# Reading substitutions in a minibinder for an ArsR/SmtB transcription factor

The target is an ArsR/SmtB family transcription factor from Dyadobacter.

Target sequence: MTERILTEEDKTKIISSVYSNVKKLKIATSIHALKESTADELSERTGIKANLITMYLKEMEQAGIMVSRRESYYIHYSLTDFGKKIVTLFN

Starting minibinder: SRERRRRKAAAIAESAIENAFNGEVDESLIEEVLELLEGEDAEEFLRLARKNRGNPLKFAFIIFYYGSQFLSREEIEKYASLLVKGLDKAEAQ

Predicted complex (target, then binder):
Amino acid sequence: MTERILTEEDKTKIISSVYSNVKKLKIATSIHALKESTADELSERTGIKANLITMYLKEMEQAGIMVSRRESYYIHYSLTDFGKKIVTLFN
Amino acid sequence: SRERRRRKAAAIAESAIENAFNGEVDESLIEEVLELLEGEDAEEFLRLARKNRGNPLKFAFIIFYYGSQFLSREEIEKYASLLVKGLDKAEAQ
């Protein structure tokens, strides 16, 4: 298992990304519950419009709360280790 | 006004964070945050805040999160930084 050491600044940026919009937490908790998810699945599960979902996913991935992988025609999102820590604070 | 809501959200966040560093929870902050929220956000906030009132750090994260939509970018980064320090301290055991 490869652990990446995050600085306080790195962690602050991740939290700040999630804390800019309450819908981002809803998306992140949905991904955590599903282990991995696509934008369409998240739109259906959360009721948030697909174009908004895509924008939030890109922002959260850029901040470091999630990672993506391509499988065929779909992009699948899952949480980073630190992303999981943040989401579970809200359990 | 926007500025009044921002000042209120900032005061709430600062109080919650200070309380958490003292190992305390001030449940009166729940009502103050509710004054800023509507609908589904208010319902989910209430559930989470009540569930976690036994954990000062989690409670402060929840209070800060639901007030954060009214904060400036600089305020979000400041309060996030403080909460990261709290999270790291809690994990250092």

All structures and binding effects here are predictions from modelled interfaces, not measurements.

## I63->V + Y65->H + D88->N

Problem: How does I63->V + Y65->H + D88->N change the starting design's predicted binding?

Solution: It greatly enhances it, and this mutant becomes the current lead. On binder helix 4, H65 keeps tyrosine's packing against target Y19, V22, L25 and F90, loses V18, and hydrogen-bonds to the backbone of Y19 instead of V22. On helix 5, D88 pairs with target K11 but sits near the like-charged E8; neutral N88 hydrogen-bonds to both, plausibly relieving repulsion. Position 63 makes no steady contact either way. No substitution can take the credit alone.

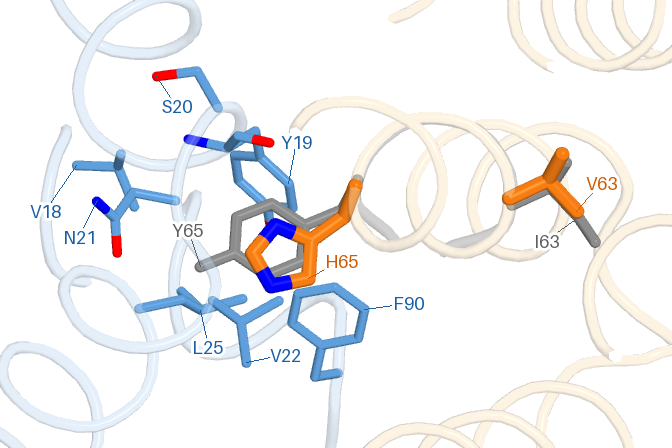
Y65->H and I63->V near target Y19, V22, L25 and F90, with old side chains gray, new ones orange and target residues blue. Each close-up shows one of several predicted models, with close polar atoms joined by dashes; the text goes by what most predictions agree on, which may be fewer bonds.

## H65->T + S68->L

Problem: Does H65->T + S68->L compromise predicted binding?

Solution: Yes, severely, so the lead stands. In the lead, both helix 4 residues hydrogen-bond to the target's Y19 backbone, and S68 touches S20. The mutant has no reliable pose. Threonine may be too short, or leucine too bulky.

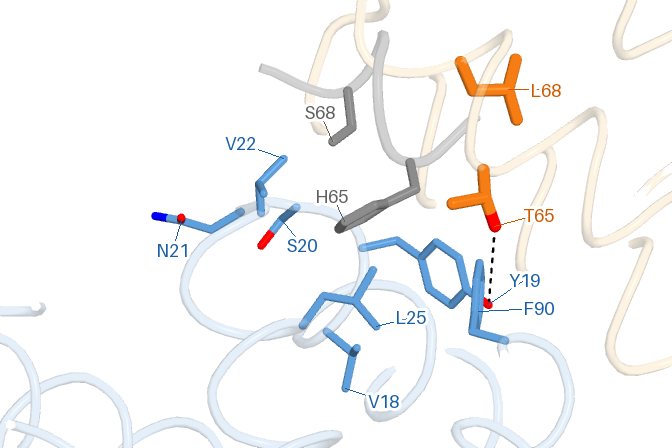
H65->T and S68->L near target Y19, S20 and V22.

## A80->G

Problem: Is A80->G expected to gain or lose affinity against the current lead?

Solution: It loses heavily and is dropped. A80 rests against target I15 and S16; with glycine, no convincing complex emerges. Removing the methyl group probably costs close packing and may loosen helix 5.

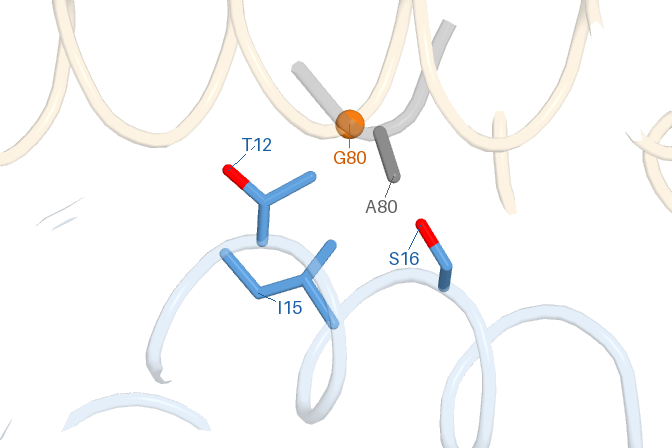
A80->G beside target T12, I15 and S16.

## K58->I + V84->S + L87->T

Problem: Is K58->I + V84->S + L87->T a better, worse or equivalent predicted binder?

Solution: Far worse, and it is discarded. In the lead, K58 lies against target L89, V84 against E8, K11, T12 and I15, and L87 against F82. The mutant's placement is uncertain. Two polar replacements on helix 5 may strip away useful hydrophobic surface, though K58->I could also contribute.

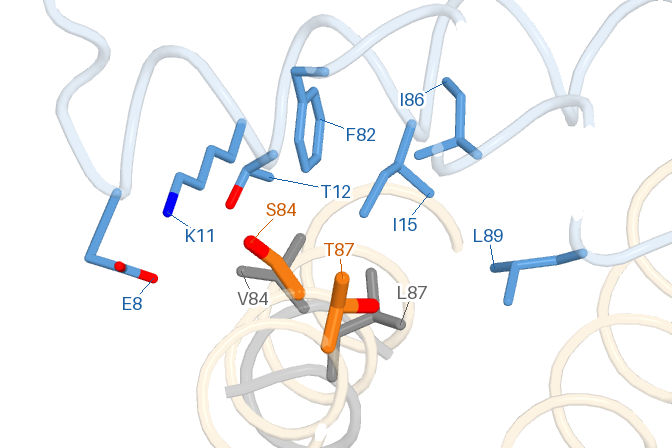
V84->S and L87->T near target K11, I15 and F82.

## S68->A + E77->L

Problem: What is the predicted binding consequence of S68->A + E77->L?

Solution: Enhanced binding, making this the current lead. A68 still touches target S20 but gives up serine's hydrogen bond to the Y19 backbone. Position 77 only grazes target T12 and S16, before and after. The contacts do not explain the gain, although both new residues generally favor helices.

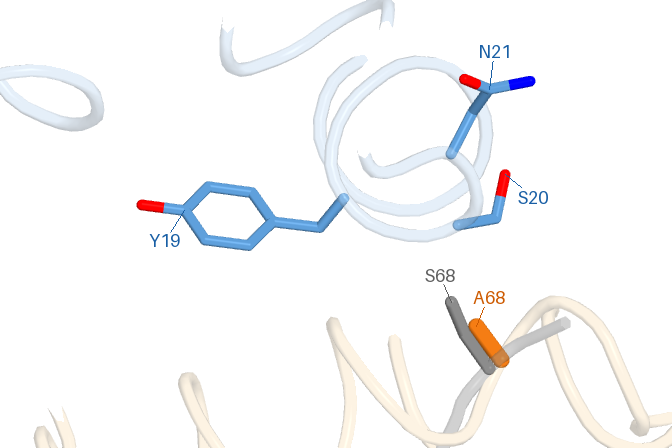
S68->A beside target Y19, S20 and N21.

## I62->T + V63->I + H65->R

Problem: Is I62->T + V63->I + H65->R expected to weaken binding?

Solution: Yes, greatly, and the lead is unchanged. T62 loses isoleucine's contact with target F90. R65 reaches target Y19 and L25 but lacks histidine's backbone hydrogen bond and V22 contact. Binder Y66 also loses V22, while position 63 still has no steady partner. Poorer coverage of these hydrophobic residues is a likely cost.

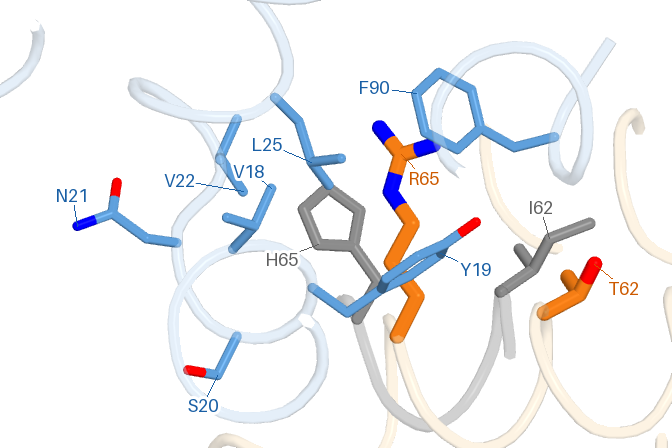
H65->R and I62->T near target Y19, V22, L25 and F90.

## H65->A + I76->S + K85->R

Problem: Does predicted affinity rise or fall with H65->A + I76->S + K85->R?

Solution: It falls, so the mutant is set aside. A65 touches target Y19 and F90 but loses V22, L25 and the backbone hydrogen bond. S76 exchanges packing on target S16 and S20 for a hydrogen bond to S16. Binder R85 loses lysine's salt bridge to target E8. New contacts nearby, including binder F64 with target I15, apparently cannot compensate.

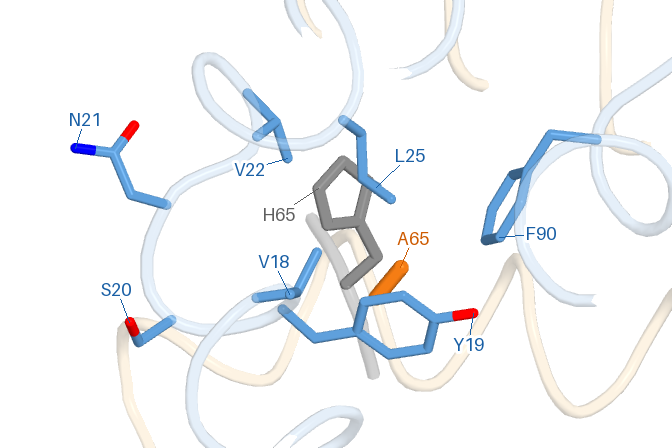
H65->A near target Y19, V22, L25 and F90.

## E40->Q

Problem: How does E40->Q rate as a predicted binder: better, worse or equivalent?

Solution: Worse, and it is not kept. This substitution removes a negative charge from helix 3, but neither side chain steadily touches the target, so contacts leave the loss unexplained.

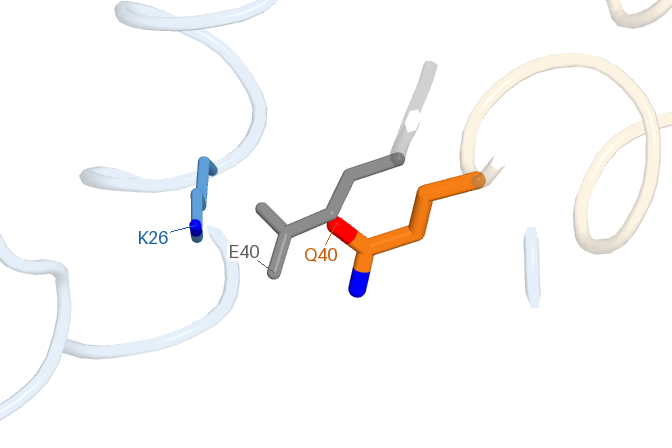
E40->Q with target K26.

## F61->D

Problem: What does F61->D do to predicted binding?

Solution: It sharply reduces it, and the lead stays. From helix 4, F61 spans target I15, Y19 and L89. The aspartate mutant finds no dependable pose, probably because a short, charged side chain is costly to bury against this hydrophobic patch.

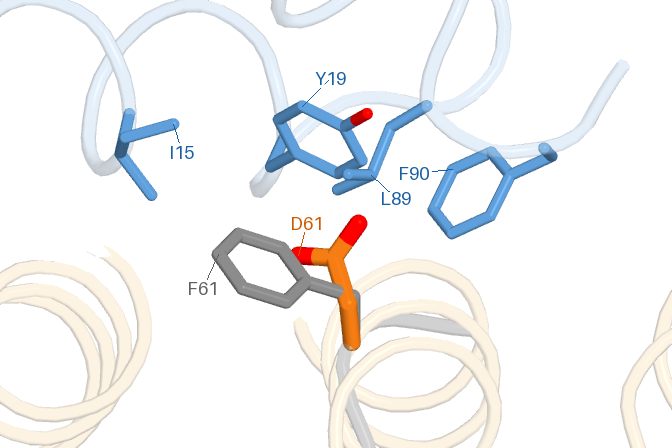
F61->D, laid onto the current lead's pose, with target I15, Y19, L89 and F90.

## F61->L + I62->T + L77->F

Problem: Does F61->L + I62->T + L77->F compromise modelled binding?

Solution: Yes, so it is rejected. L61 keeps target Y19 and L89 and adds F90, but no longer reaches I15. T62 still touches target F90, while F77 only brushes T12, K13 and S16. Binder L87 also loses target F82. Leucine may cover the patch less fully than phenylalanine, but its effect is not isolated.

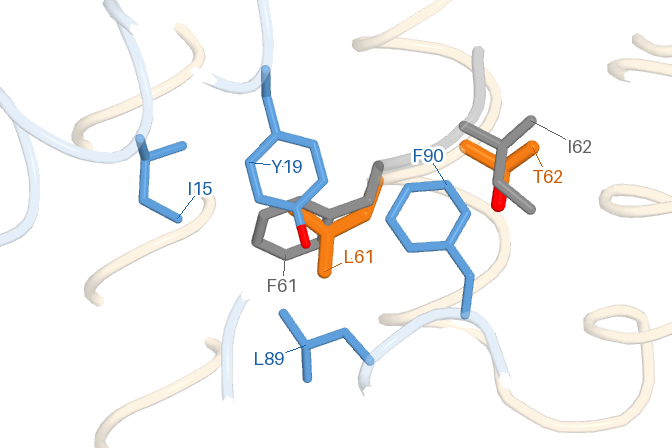
F61->L and I62->T near target I15, Y19, L89 and F90.

## E40->D + L87->E

Problem: Should we expect E40->D + L87->E to gain or lose affinity?

Solution: It loses a great deal, and the lead holds. Position 40 still makes no steady contact. E87 trades leucine's packing on target F82 for a salt bridge with target K85. Meanwhile, binder E91 stops packing on that lysine, and the binder's own K85 loses its salt bridge to target E8. The new charge pair seems a poor exchange, though E40->D may share the blame.

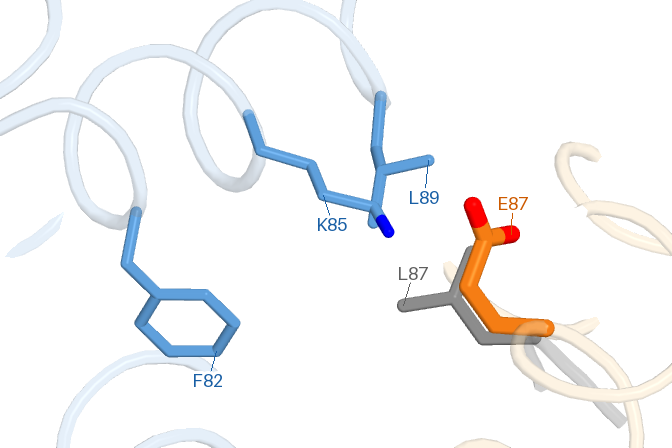
L87->E beside target F82, K85 and L89.

## N52->F

Problem: Is N52->F predicted to bind better, worse or equally well?

Solution: Better, and it becomes the current lead. On helix 3, asparagine scarcely reaches target F90, whereas phenylalanine packs against it. Binder K51 also gains a hydrogen bond to the F90 backbone. The added ring probably helps enclose this hydrophobic residue at the target's tail.

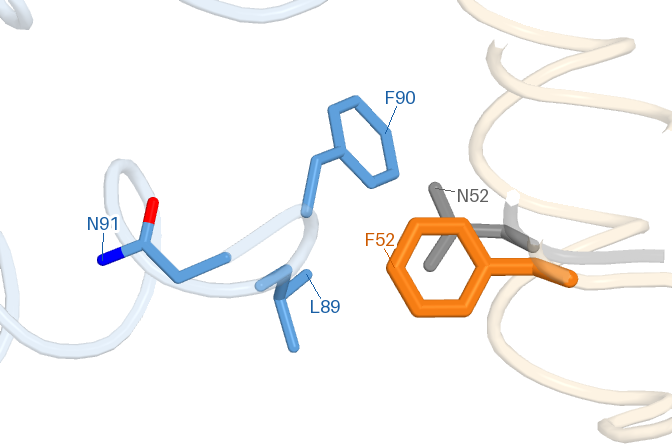
N52->F beside target L89, F90 and N91.

## H65->M

Problem: How does predicted binding respond to H65->M?

Solution: It drops steeply, so histidine stays. Methionine touches target Y19 and L25 but loses V22 and cannot donate the hydrogen bond to the Y19 backbone. Binder L48 and K51 also lose their contacts with target F90. This single substitution suggests that position 65 needs more than hydrophobic bulk.

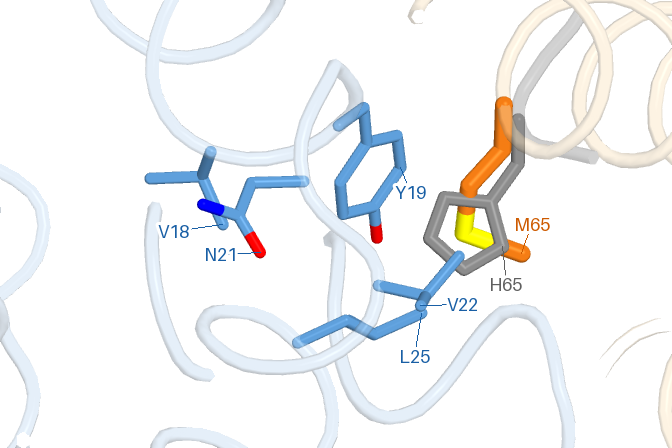
H65->M near target Y19, V22 and L25.

## N22->K

Problem: Is binding expected to suffer with N22->K?

Solution: Yes, and the mutant is dropped. Binder position 22, on helix 1, gains a positive charge but has no steady target contact in either form. The contacts offer no explanation.

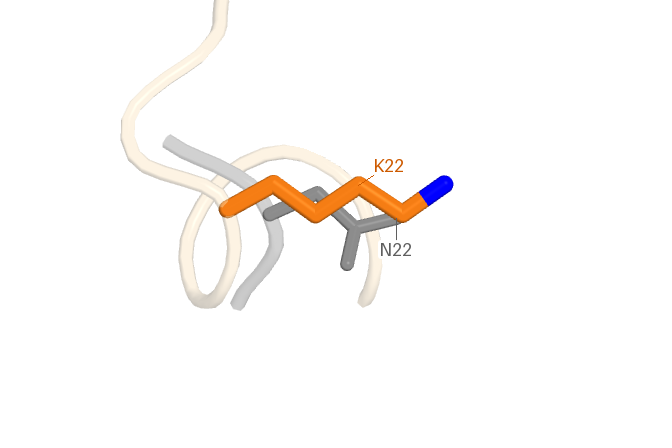
N22->K, with no target residue close enough to draw.

## E38->S

Problem: Does E38->S gain or lose predicted affinity?

Solution: Neither; affinity is roughly conserved, and the lead keeps E38. Neither side chain at this binder loop position steadily contacts the target, consistent with the small effect.

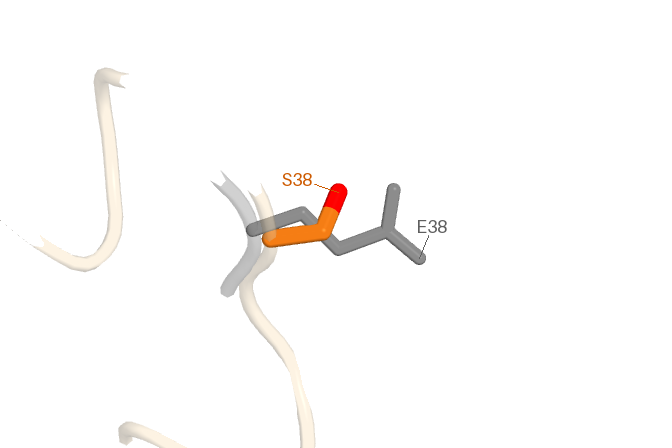
E38->S, with no target residue within drawing range.

## L46->K + L83->A + K89->I

Problem: Does L46->K + L83->A + K89->I make a better, worse or equivalent binder in the model?

Solution: A much worse one, which is discarded. None of these binder residues, on helices 3 and 5, steadily touches the target in the lead, yet the mutant has no trustworthy pose. Replacing two leucines may disturb the binder's own fold.

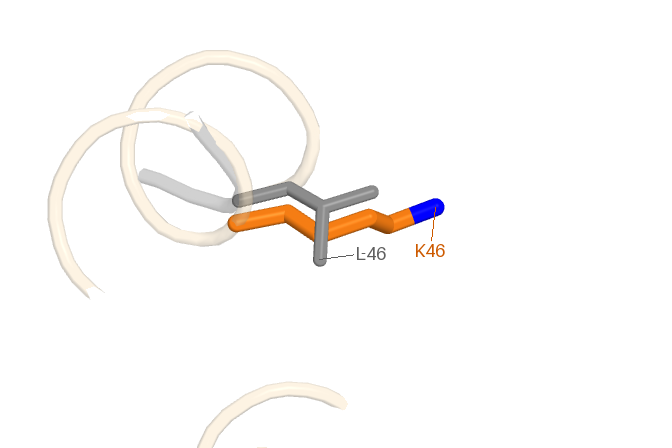
L46->K, with no target residue near enough to show.

## F52->S

Problem: What binding consequence is predicted for F52->S?

Solution: Reduced binding, so F52 stays. Serine loses the packing on target F90, and binder K51 and F61 lose their F90 contacts too. New contacts, binder K58 with the target's N91 backbone and H65 with F90, apparently fall short. Like asparagine, serine seems too small and polar to cover F90.

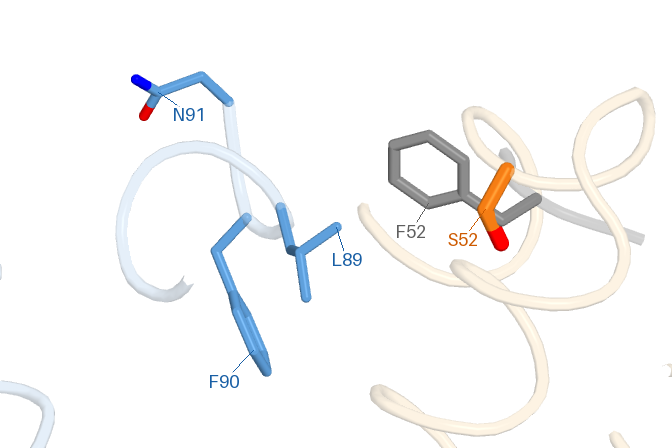
F52->S beside target L89, F90 and N91.

## What this target wants from a binder

The best design carries N52->F + I63->V + Y65->H + S68->A + E77->L + D88->N and is predicted to bind far better than the start.

Final sequence: SRERRRRKAAAIAESAIENAFNGEVDESLIEEVLELLEGEDAEEFLRLARKFRGNPLKFAFIVFHYGAQFLSREEILKYASLLVKGLNKAEAQ

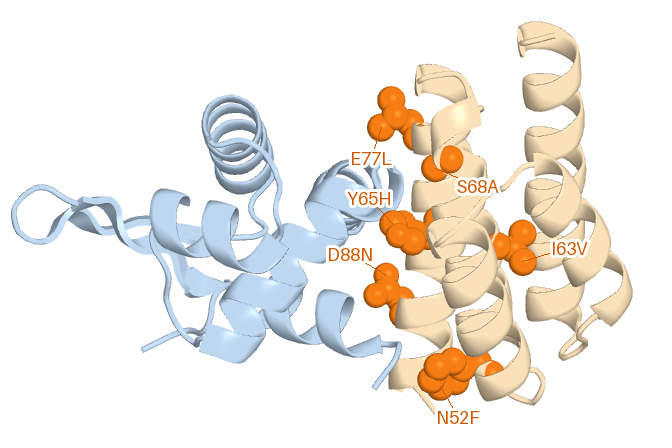
The final complex, with the target pale blue, the binder pale orange and side chains that differ from the start as orange spheres.

The predictions favor hydrophobic coverage of target I15, Y19, L89 and F90. Binder F61 touches all four, while F52, L48 and I62 gather around F90. At position 65 they favor histidine, which combines packing on target Y19, V22 and L25 with a hydrogen bond to the Y19 backbone.

Along the target's first helix, the favored design offers compact, nonpolar side chains: A68, I76, A80 and V84. Polar partners meet the target's charges: N88 bonds with E8 and K11, binder K85 pairs with E8, and E91 with target K85. Support for F52, F61, H65 and A80 comes from single substitutions; the other preferences are less certain.

The predictions argue against a negative charge at 61, glycine at 80, methionine at 65, small polar residues at 52 and, more tentatively, polar replacements for V84 and L87. Positions without target contacts also deserve care, since E40->Q and N22->K each lower predicted binding.